# Redesigning a minibinder for Marinobacter nauticus ATP phosphoribosyltransferase

Target, an enzyme of histidine biosynthesis: MTDSITIALSKGRILEETLPLLAEAGIELVDDVKKSRKLVFPTTDPNVRILIIRATDVPTYVQYGGADLGVTGKDVLMEHGGDGLYEPLDLNISRCRLMTAGKKGEQPPAGRIRVATKFVNLARRYYAAQGRQADIIKLYGAMELAPILNLADEIVDIVDTGNTLKANGLEPRELIDHISSRLVVNRASMKMKHGQINPIIEKMSAAVERRRDS

Starting binder, 72 residues: DEDDDDYSEEELLALLRAYLKSQGVDYDDFWAIMFNKFFGSDRRYDDDDAEYMIATLKTIYRIIAKLRRQQQ

Structure prediction before any mutation:
Amino acid sequence: MTDSITIALSKGRILEETLPLLAEAGIELVDDVKKSRKLVFPTTDPNVRILIIRATDVPTYVQYGGADLGVTGKDVLMEHGGDGLYEPLDLNISRCRLMTAGKKGEQPPAGRIRVATKFVNLARRYYAAQGRQADIIKLYGAMELAPILNLADEIVDIVDTGNTLKANGLEPRELIDHISSRLVVNRASMKMKHGQINPIIEKMSAAVERRRDS
Amino acid sequence: DEDDDDYSEEELLALLRAYLKSQGVDYDDFWAIMFNKFFGSDRRYDDDDAEYMIATLKTIYRIIAKLRRQQQ
Repeated sequence: MTDSITIALSKGRILEETLPLLAEAGIELVDDVKKSRKLVFPTTDPNVRILIIRATDVPTYVQYGGADLGVTGKDVLMEHGGDGLYEPLDLNISRCRLMTAGKKGEQPPAGRIRVATKFVNLARRYYAAQGRQADIIKLYGAMELAPILNLADEIVDIVDTGNTLKANGLEPRELIDHISSRLVVNRASMKMKHGQINPIIEKMSAAVERRRDS
Repeated sequence: DEDDDDYSEEELLALLRAYLKSQGVDYDDFWAIMFNKFFGSDRRYDDDDAEYMIATLKTIYRIIAKLRRQQQ
């Protein structure tokens, strides 16, 4: 047996949407992940196992070889920066928008802006490209509270329907990017394990294309 | 207690209550938002968010404490 392949995934809707694509590559979970406290799970492929970790940790685990492949959102990848990663496939799932938002009916200040977000690196690049000075406040969630409490002028966050913003007296302002889930691969693993990894990529790619064409 | 903090945890909670009142935000509504955002169902990622909620809260406390000192 050559080295095993570890795929890093995260619980939630992203897992539910990724599993059918993995199944097209012959990779199916044999245990119930949602009801287990285990981190490592076998699959129907004896050479492939699943590692369940936080979505924000997926790029780092893949970058440093804790996993050979991983699935996470493009927002997470943009925040991480992508170093040490090969991004061969857009899975076209878990689609959402990365947007600025603020209090309904308010104008952002003309000059320096206070911004709350969990995407600090991404936000710094966005406001710098706009020629603006931004004071970034890192929050890990509940970004809506920052404008409500007058601690920030704007937030940078993921927006799906916008209902959460509306419920809290906020409105979306500018679109930063469209987000979907991506397959990423450790660069060293791609070279050393190409014969094991490439078939997974090809079969998942075909599955994505069939879903787009049907 | 943190070396950089001038306030105890009890003092930070009192500052939070006073600040929320000054902004017209109900204390119980604040906590409902916090808990719903970190522990609500049907999230894009089902991470254990206790650590993230605590980190967010600490950031909010730090900012409020700084604003209070600047008003003195």

The site includes a largely hydrophobic stretch of the target from Ile137 to Leu151 and a more polar region around Arg54 and Asp75. Three binder helices face the former, while the loop between helices 2 and 3 reaches the latter.

All structures and outcomes here are computed predictions, and real binding may differ. Each variant is built on, and compared with, the best design so far, called the reference.

## 1. Positions 20 and 33

With Leu20 to Tyr and Ile33 to Val in place, the binder is predicted to fall far behind the reference. Leu20 in helix 1 and Ile33 in helix 2 rest on target Leu149 and Leu145, respectively. The variant has no reliable pose, so crowding by Tyr and poor reach by Val are only guesses.

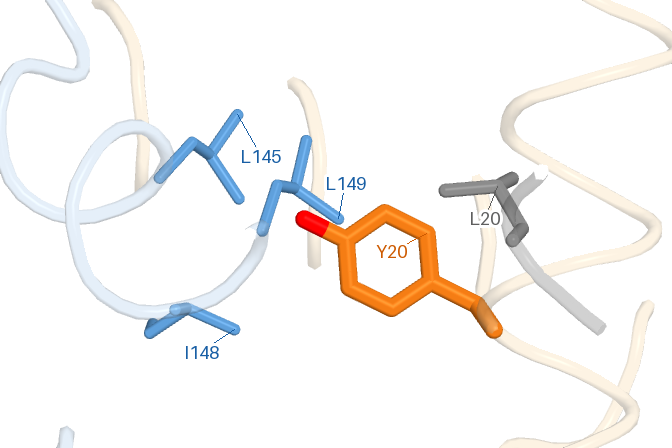
Leu20 to Tyr, overlaid on the reference pose, with the old side chain gray, the new one orange, and target Leu145, Ile148 and Leu149 blue. In every panel, a dashed line is a polar contact in that particular model; the description keeps to bonds found in a majority of the models.

## 2. Positions 19 and 52

Together, Tyr19 to Pro and Tyr52 to Leu are predicted to be very detrimental to binding. Tyr19 covers target Leu149 and Leu151 and hydrogen-bonds to the Leu149 backbone, while Tyr52 lies against target Arg54 and Tyr140. No trustworthy pose emerges. Proline offers no such bond and may disrupt helix 1.

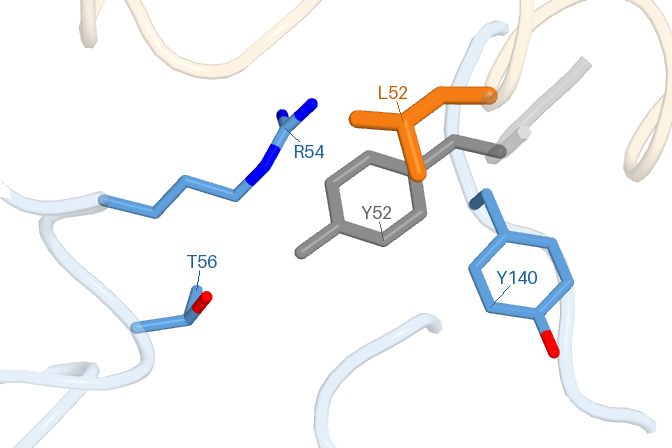
Tyr52 to Leu, with target Arg54, Thr56 and Tyr140.

## 3. Positions 45 and 55

If Tyr45 to Ile and Ala55 to Gln were made, binding would probably be compromised. The loop's Tyr45 touches target Ile14 and Ala55 and hydrogen-bonds to the target's Gly73 backbone; Ile makes no lasting contact. Binder Gln55 still meets target Tyr140, making the tyrosine's loss the likelier cause.

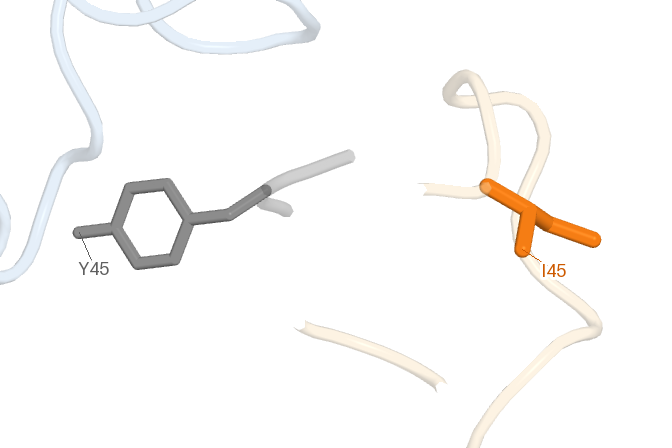
Tyr45 to Ile, with the old binder overlaid on the new pose and no target residue within drawing range.

## 4. Positions 51 and 60

With Glu51 to Ala and Ile60 to Leu, the modelled binder appears to match the reference, which is retained. Ala gives up a salt bridge to target Arg54, and Leu60 contacts target Leu139 instead of Leu151. That bridge may be dispensable, unless the two changes offset each other.

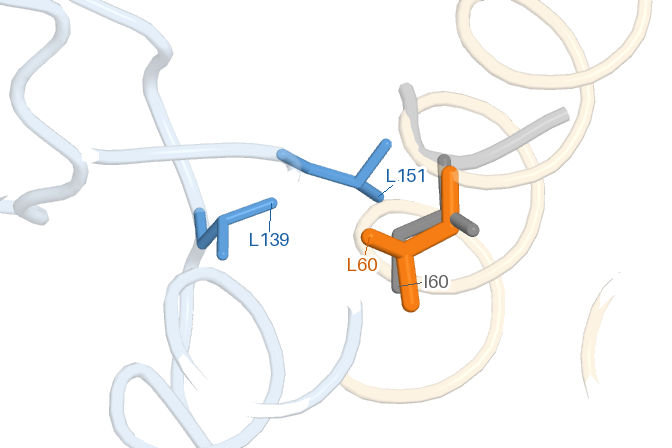
Ile60 to Leu, with target Leu139 and Leu151.

## 5. Positions 23 and 38

Gln23 to Arg plus Phe38 to His is predicted to be neutral for binding, and neither is kept. Arg23 reaches target Asn150 but sits near the like-charged target Lys103. His38 keeps the phenylalanine's contact with target Gly141 and loses Tyr140. A new salt bridge from binder Asp48 to target Lys118 may compensate.

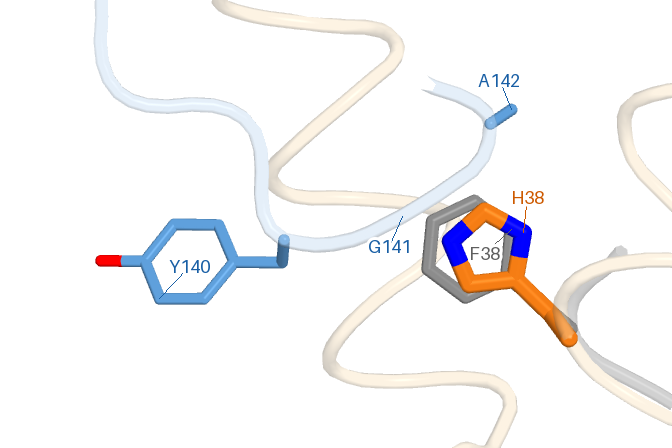
Phe38 to His, with target Tyr140, Gly141 and Ala142.

## 6. Positions 48 and 51

If Asp48 to Trp and Glu51 to Tyr were made, binding would be expected to suffer. Trp48 leans on target Arg54, which Asp only grazes, but Tyr51 loses its salt bridge there. The binder shifts, breaking Arg44's bridge to target Asp75 and Tyr45's hydrophobic contacts. Since Ala51 is tolerated in variant 4, added bulk is the likelier problem.

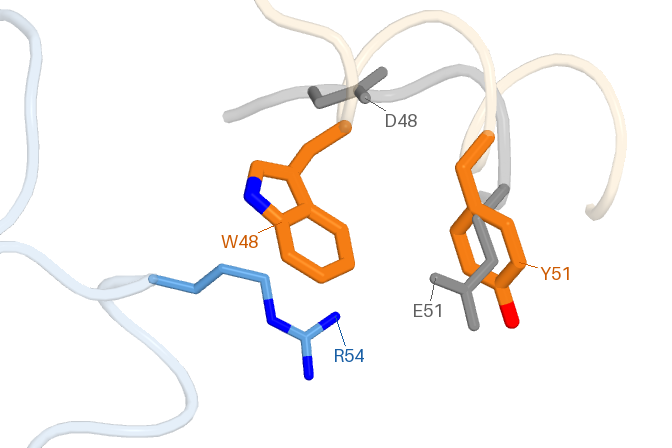
Asp48 to Trp and Glu51 to Tyr, with target Arg54.

## 7. Positions 33 and 52

With Ile33 to His and Tyr52 to Asp, the binder is predicted to outbind the reference, and it becomes the new one. His33 keeps contact with target Leu145 and adds a hydrogen bond to target Glu144. Asp52 still touches target Tyr140 and turns simple contact with Arg54 into a salt bridge. Both suit their charged neighbours, though their contributions cannot be separated. The loop also gains backbone bonds to target Arg13 and Ile14.

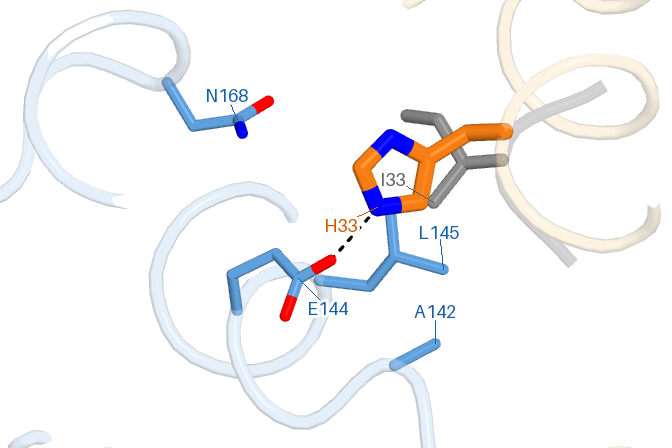
Ile33 to His, with target Ala142, Glu144, Leu145 and Asn168.

## 8. Positions 33 and 55

Applied to this reference, His33 to Met and Ala55 to Phe are predicted to harm binding. Met33 touches target Leu145 and Ile148 but drops the Glu144 hydrogen bond. Phe55 adds target Lys138 to its Tyr140 contact, while the loop loses bonds to target Arg13. The extra packing apparently cannot replace these polar interactions.

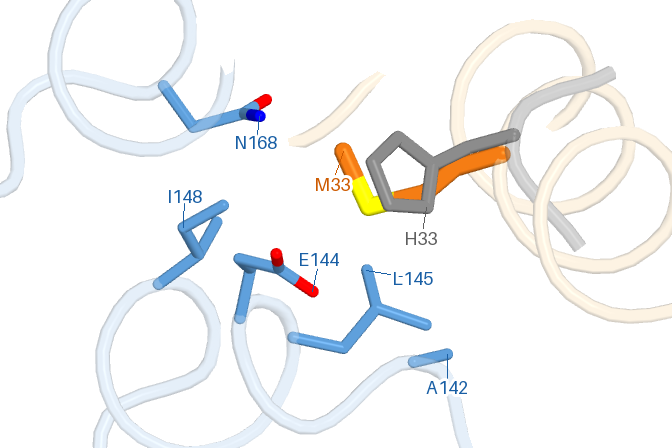
His33 to Met, with target Glu144, Leu145 and Ile148.

## 9. Positions 45 and 55

If Tyr45 to Phe and Ala55 to Gln were made, binding would probably weaken. Without the hydroxyl, residue 45 loses both its bond to target Gly73 and its packing with target Ile14, Ala55 and Val76. Gln55 stays on target Tyr140. The hydroxyl may be what holds the ring in place.

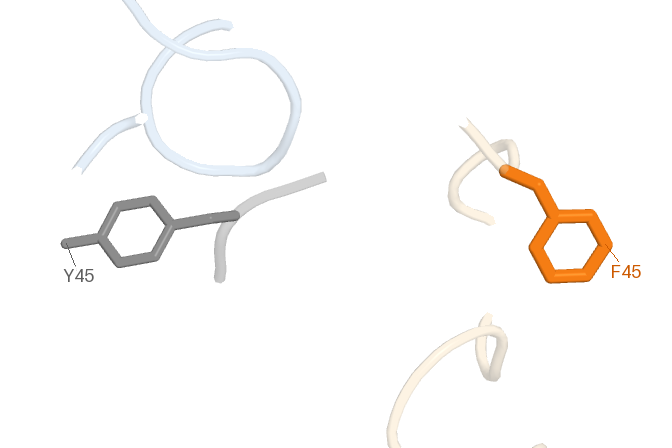
Tyr45 to Phe, with the old binder overlaid on the new pose and no target residue nearby.

## 10. Positions 42 and 45

With Asp42 to Gly and Tyr45 to Phe, the modelled binder underperforms the reference. Gly42 loses a salt bridge and backbone bond to target Arg13, and Phe45 again disengages. Seeing this beside a different partner change strengthens the case for the hydroxyl, although glycine may also loosen the loop.

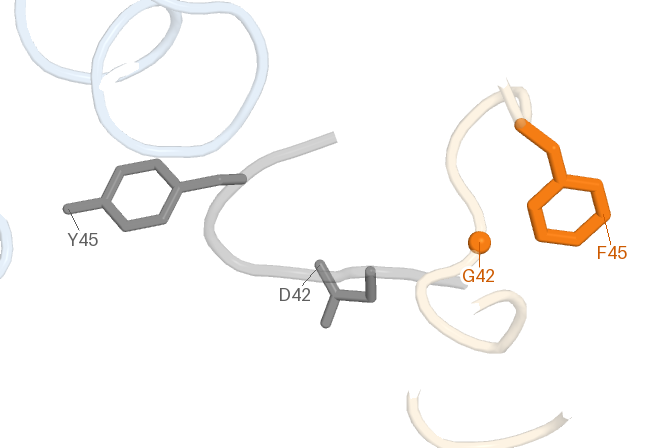
Asp42 to Gly and Tyr45 to Phe, with the old binder overlaid on the new pose and no target residue nearby.

## 11. Positions 23 and 52

Gln23 to Ala with Asp52 to Ala is predicted to be highly detrimental to binding. Gln23 has only glancing contacts to lose. Ala52, however, forfeits the salt bridge to target Arg54 and hardly reaches Tyr140, so it is the stronger suspect. Loop bonds to target Arg13 also disappear.

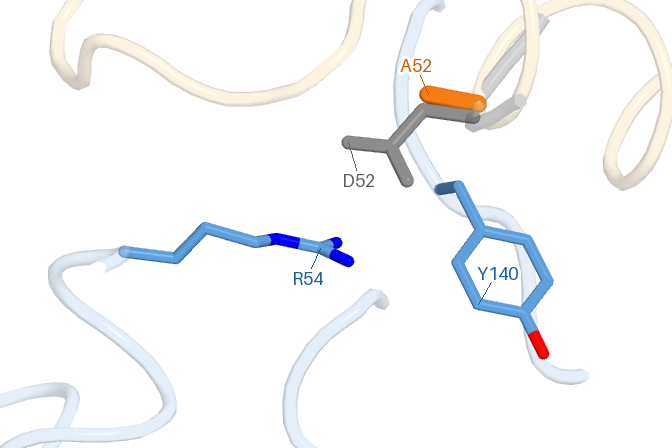
Asp52 to Ala, with target Arg54 and Tyr140.

## 12. Positions 18, 37 and 42

If Ala18 to Glu, Lys37 to Ser and Asp42 to Lys were made, binding would probably improve, so all three enter the reference. Position 18 stays off the interface. Ser37 keeps contact with target Ala142 but loses the Glu144 salt bridge, and Lys42 abandons target Arg13, merely brushing Thr164. Tyr45 now hydrogen-bonds to target Asp75, but it also does so in variants 8 and 11. The contacts do not really explain this gain.

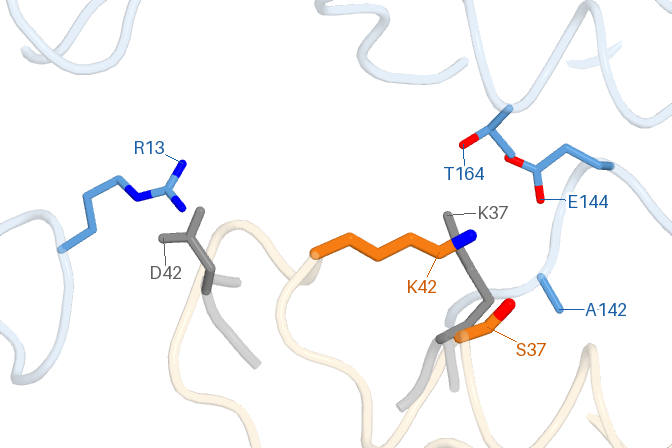
Lys37 to Ser and Asp42 to Lys, with target Arg13, Ala142, Glu144 and Thr164.

## 13. Positions 38 and 45

With Phe38 to Thr and Tyr45 to Asn, the binder is predicted to lag far behind the reference. Thr38 loses the ring's contacts with target Tyr140, Gly141 and Ala142. Asn45 only skims the surface, without the packing or the bond to target Asp75. Both replacements seem too short.

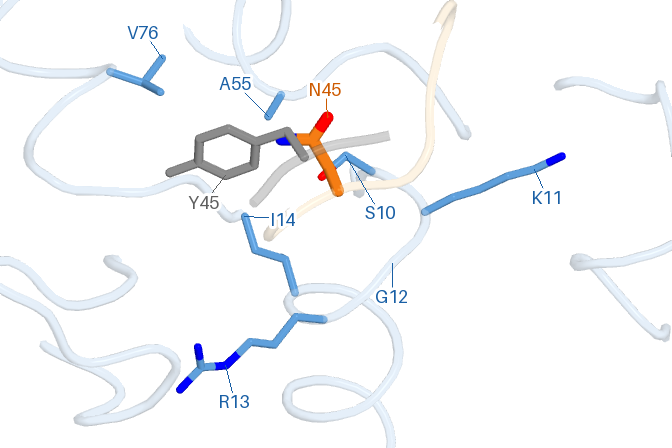
Tyr45 to Asn, with target Ser10 through Ile14, Ala55 and Val76.

## 14. Positions 23, 47 and 56

Gln23 to Ile, Asp47 to Gln and Thr56 to Leu are together predicted to damage binding severely. In the reference, Gln23 touches target Leu149, Asp47 pairs with target Lys118, and Thr56 meets target Leu139 while hydrogen-bonding to the Tyr140 backbone. Gln lacks the charge and Leu the hydroxyl, but without a dependable pose the cause stays open.

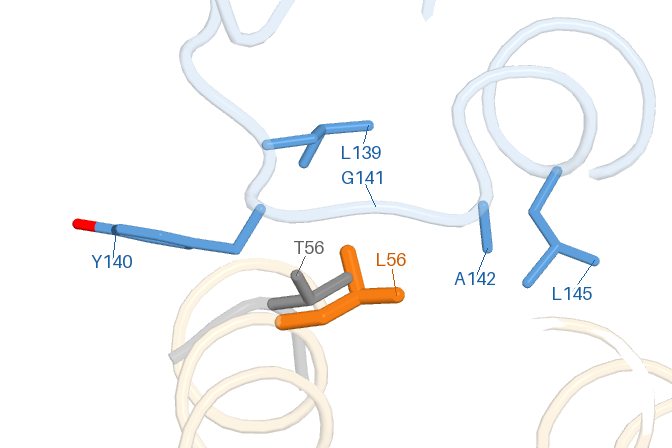
Binder Thr56 to Leu, with target Leu139 through Ala142 and Leu145.

## 15. Positions 33 and 45

If His33 to Met and Tyr45 to Trp were made, binding would probably decline. Met33 again keeps target Leu145 and loses Glu144. Trp45 makes none of the tyrosine's contacts, and neighbouring Arg44 releases target Asp75 and Ser94. A larger ring appears to be no substitute for tyrosine.

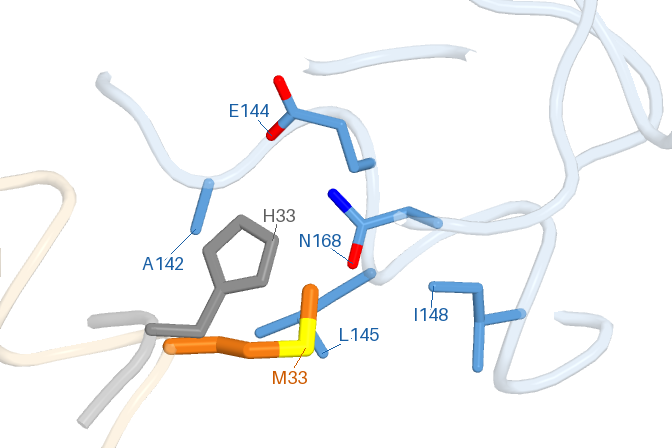
His33 to Met, with target Ala142, Glu144, Leu145, Ile148 and Asn168.

## 16. Positions 30 and 44

With Phe30 to Leu and Arg44 to Thr, predicted binding falls well short of the reference. Phe30 spans target Leu145 and Leu149, whereas Leu reaches only Leu145. Thr44 loses the salt bridge to target Asp75 and contacts with Ser94 and Ile158. Binder Tyr45 also loses packing, suggesting that these loop neighbours support each other.

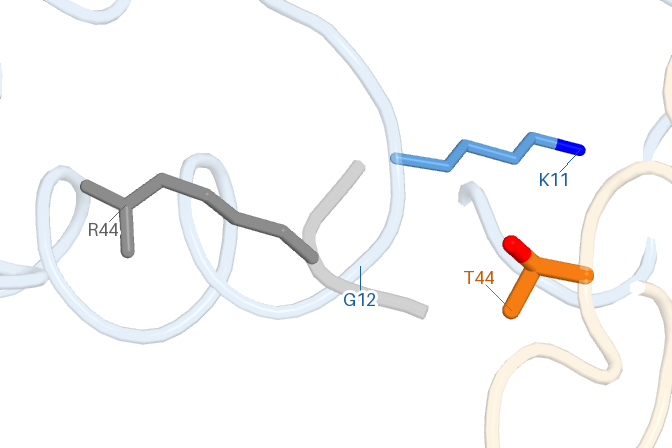
Arg44 to Thr, with the old binder overlaid on the new pose, beside target Lys11 and Gly12.

## 17. Positions 53 and 63

Met53 to Phe plus Ile63 to Ser is predicted to benefit binding, and both are carried forward. Position 53 makes no steady target contact either way, while Ser63 touches target Leu151 instead of Ile137. Binder Asp46 and Thr59 gain hydrogen bonds to the backbone of target Ala55 and Lys138, respectively. Helix 3 may settle better, though neither change is tested alone.

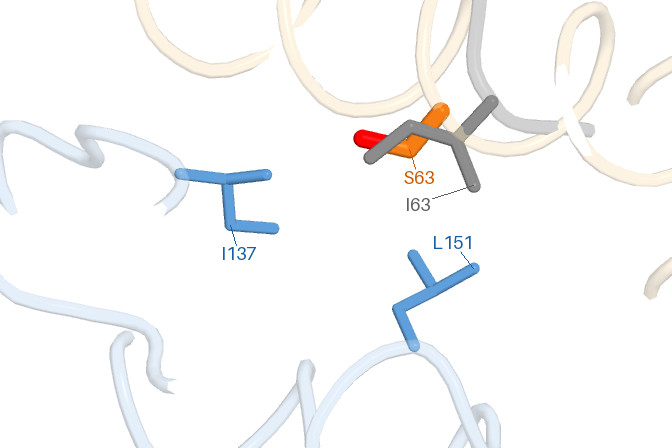
Ile63 to Ser, with target Ile137 and Leu151.

## 18. Positions 33 and 43

If His33 to Ile and Arg43 to Leu were made, binding would probably be badly compromised. Ile33 touches target Glu144 and Leu145 but cannot make the histidine's hydrogen bond. Leu43 escapes the like charge of target Lys118 yet loses a bond to the Tyr140 backbone, and binder Arg44 releases target Asp75. The lost polar contacts likely outweigh any relief from repulsion.

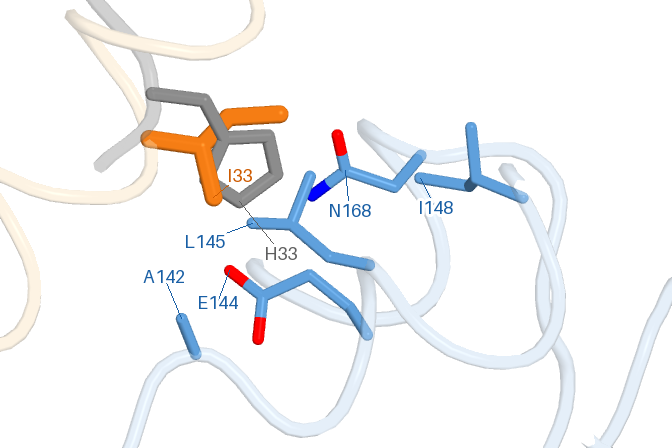
His33 to Ile, with target Glu144, Leu145 and Ile148.

## The best design and what the target wants

Variant 17 is the best overall, with a confidently modelled interface and predicted binding far better than the starting binder's. It carries Glu18, His33, Ser37, Lys42, Asp52, Phe53 and Ser63.

Final binder: DEDDDDYSEEELLALLREYLKSQGVDYDDFWAHMFNSFFGSKRRYDDDDAEDFIATLKTIYRSIAKLRRQQQ

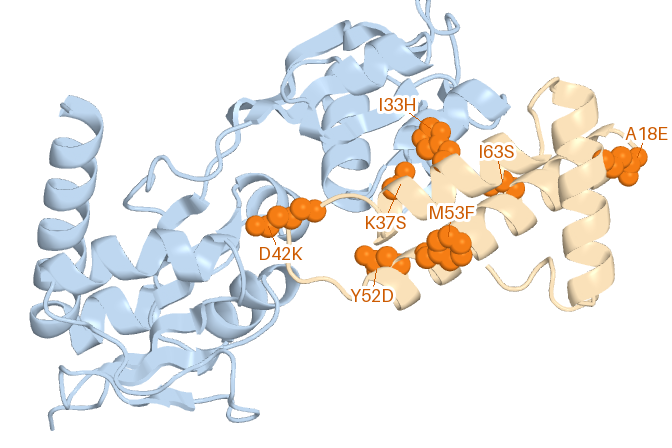
The final complex, with the target pale blue, the binder pale orange and changed side chains as orange spheres.

Because changes always come in groups, each preference below is an inference. The predictions favor hydrophobic cover for target Leu145, Leu149 and Leu151, supplied by binder Tyr19, Leu20, Phe30 and Met34. Binder position 38 seems to need a ring against target Gly141, either Phe or His.

Around that patch, they favor well-placed polar groups: binder His33 bonding to target Glu144, and binder Thr56 and Thr59 bonding to the target backbone. Asp is preferred at binder position 52, beside target Tyr140, although its Arg54 salt bridge is absent from the final model. In the loop, keep Arg44 and Tyr45 facing target Asp75. Every variant replacing Tyr45 fares worse, whether with Ile, Phe, Asn or Trp.

The predictions argue against proline in helix 1, bulky aromatics at binder positions 48 and 51 together, and trading these hydrogen bonds for hydrophobic bulk. Not every salt bridge needs preserving, since those from binder Lys37, Asp42 and Glu51 can go without an apparent net cost.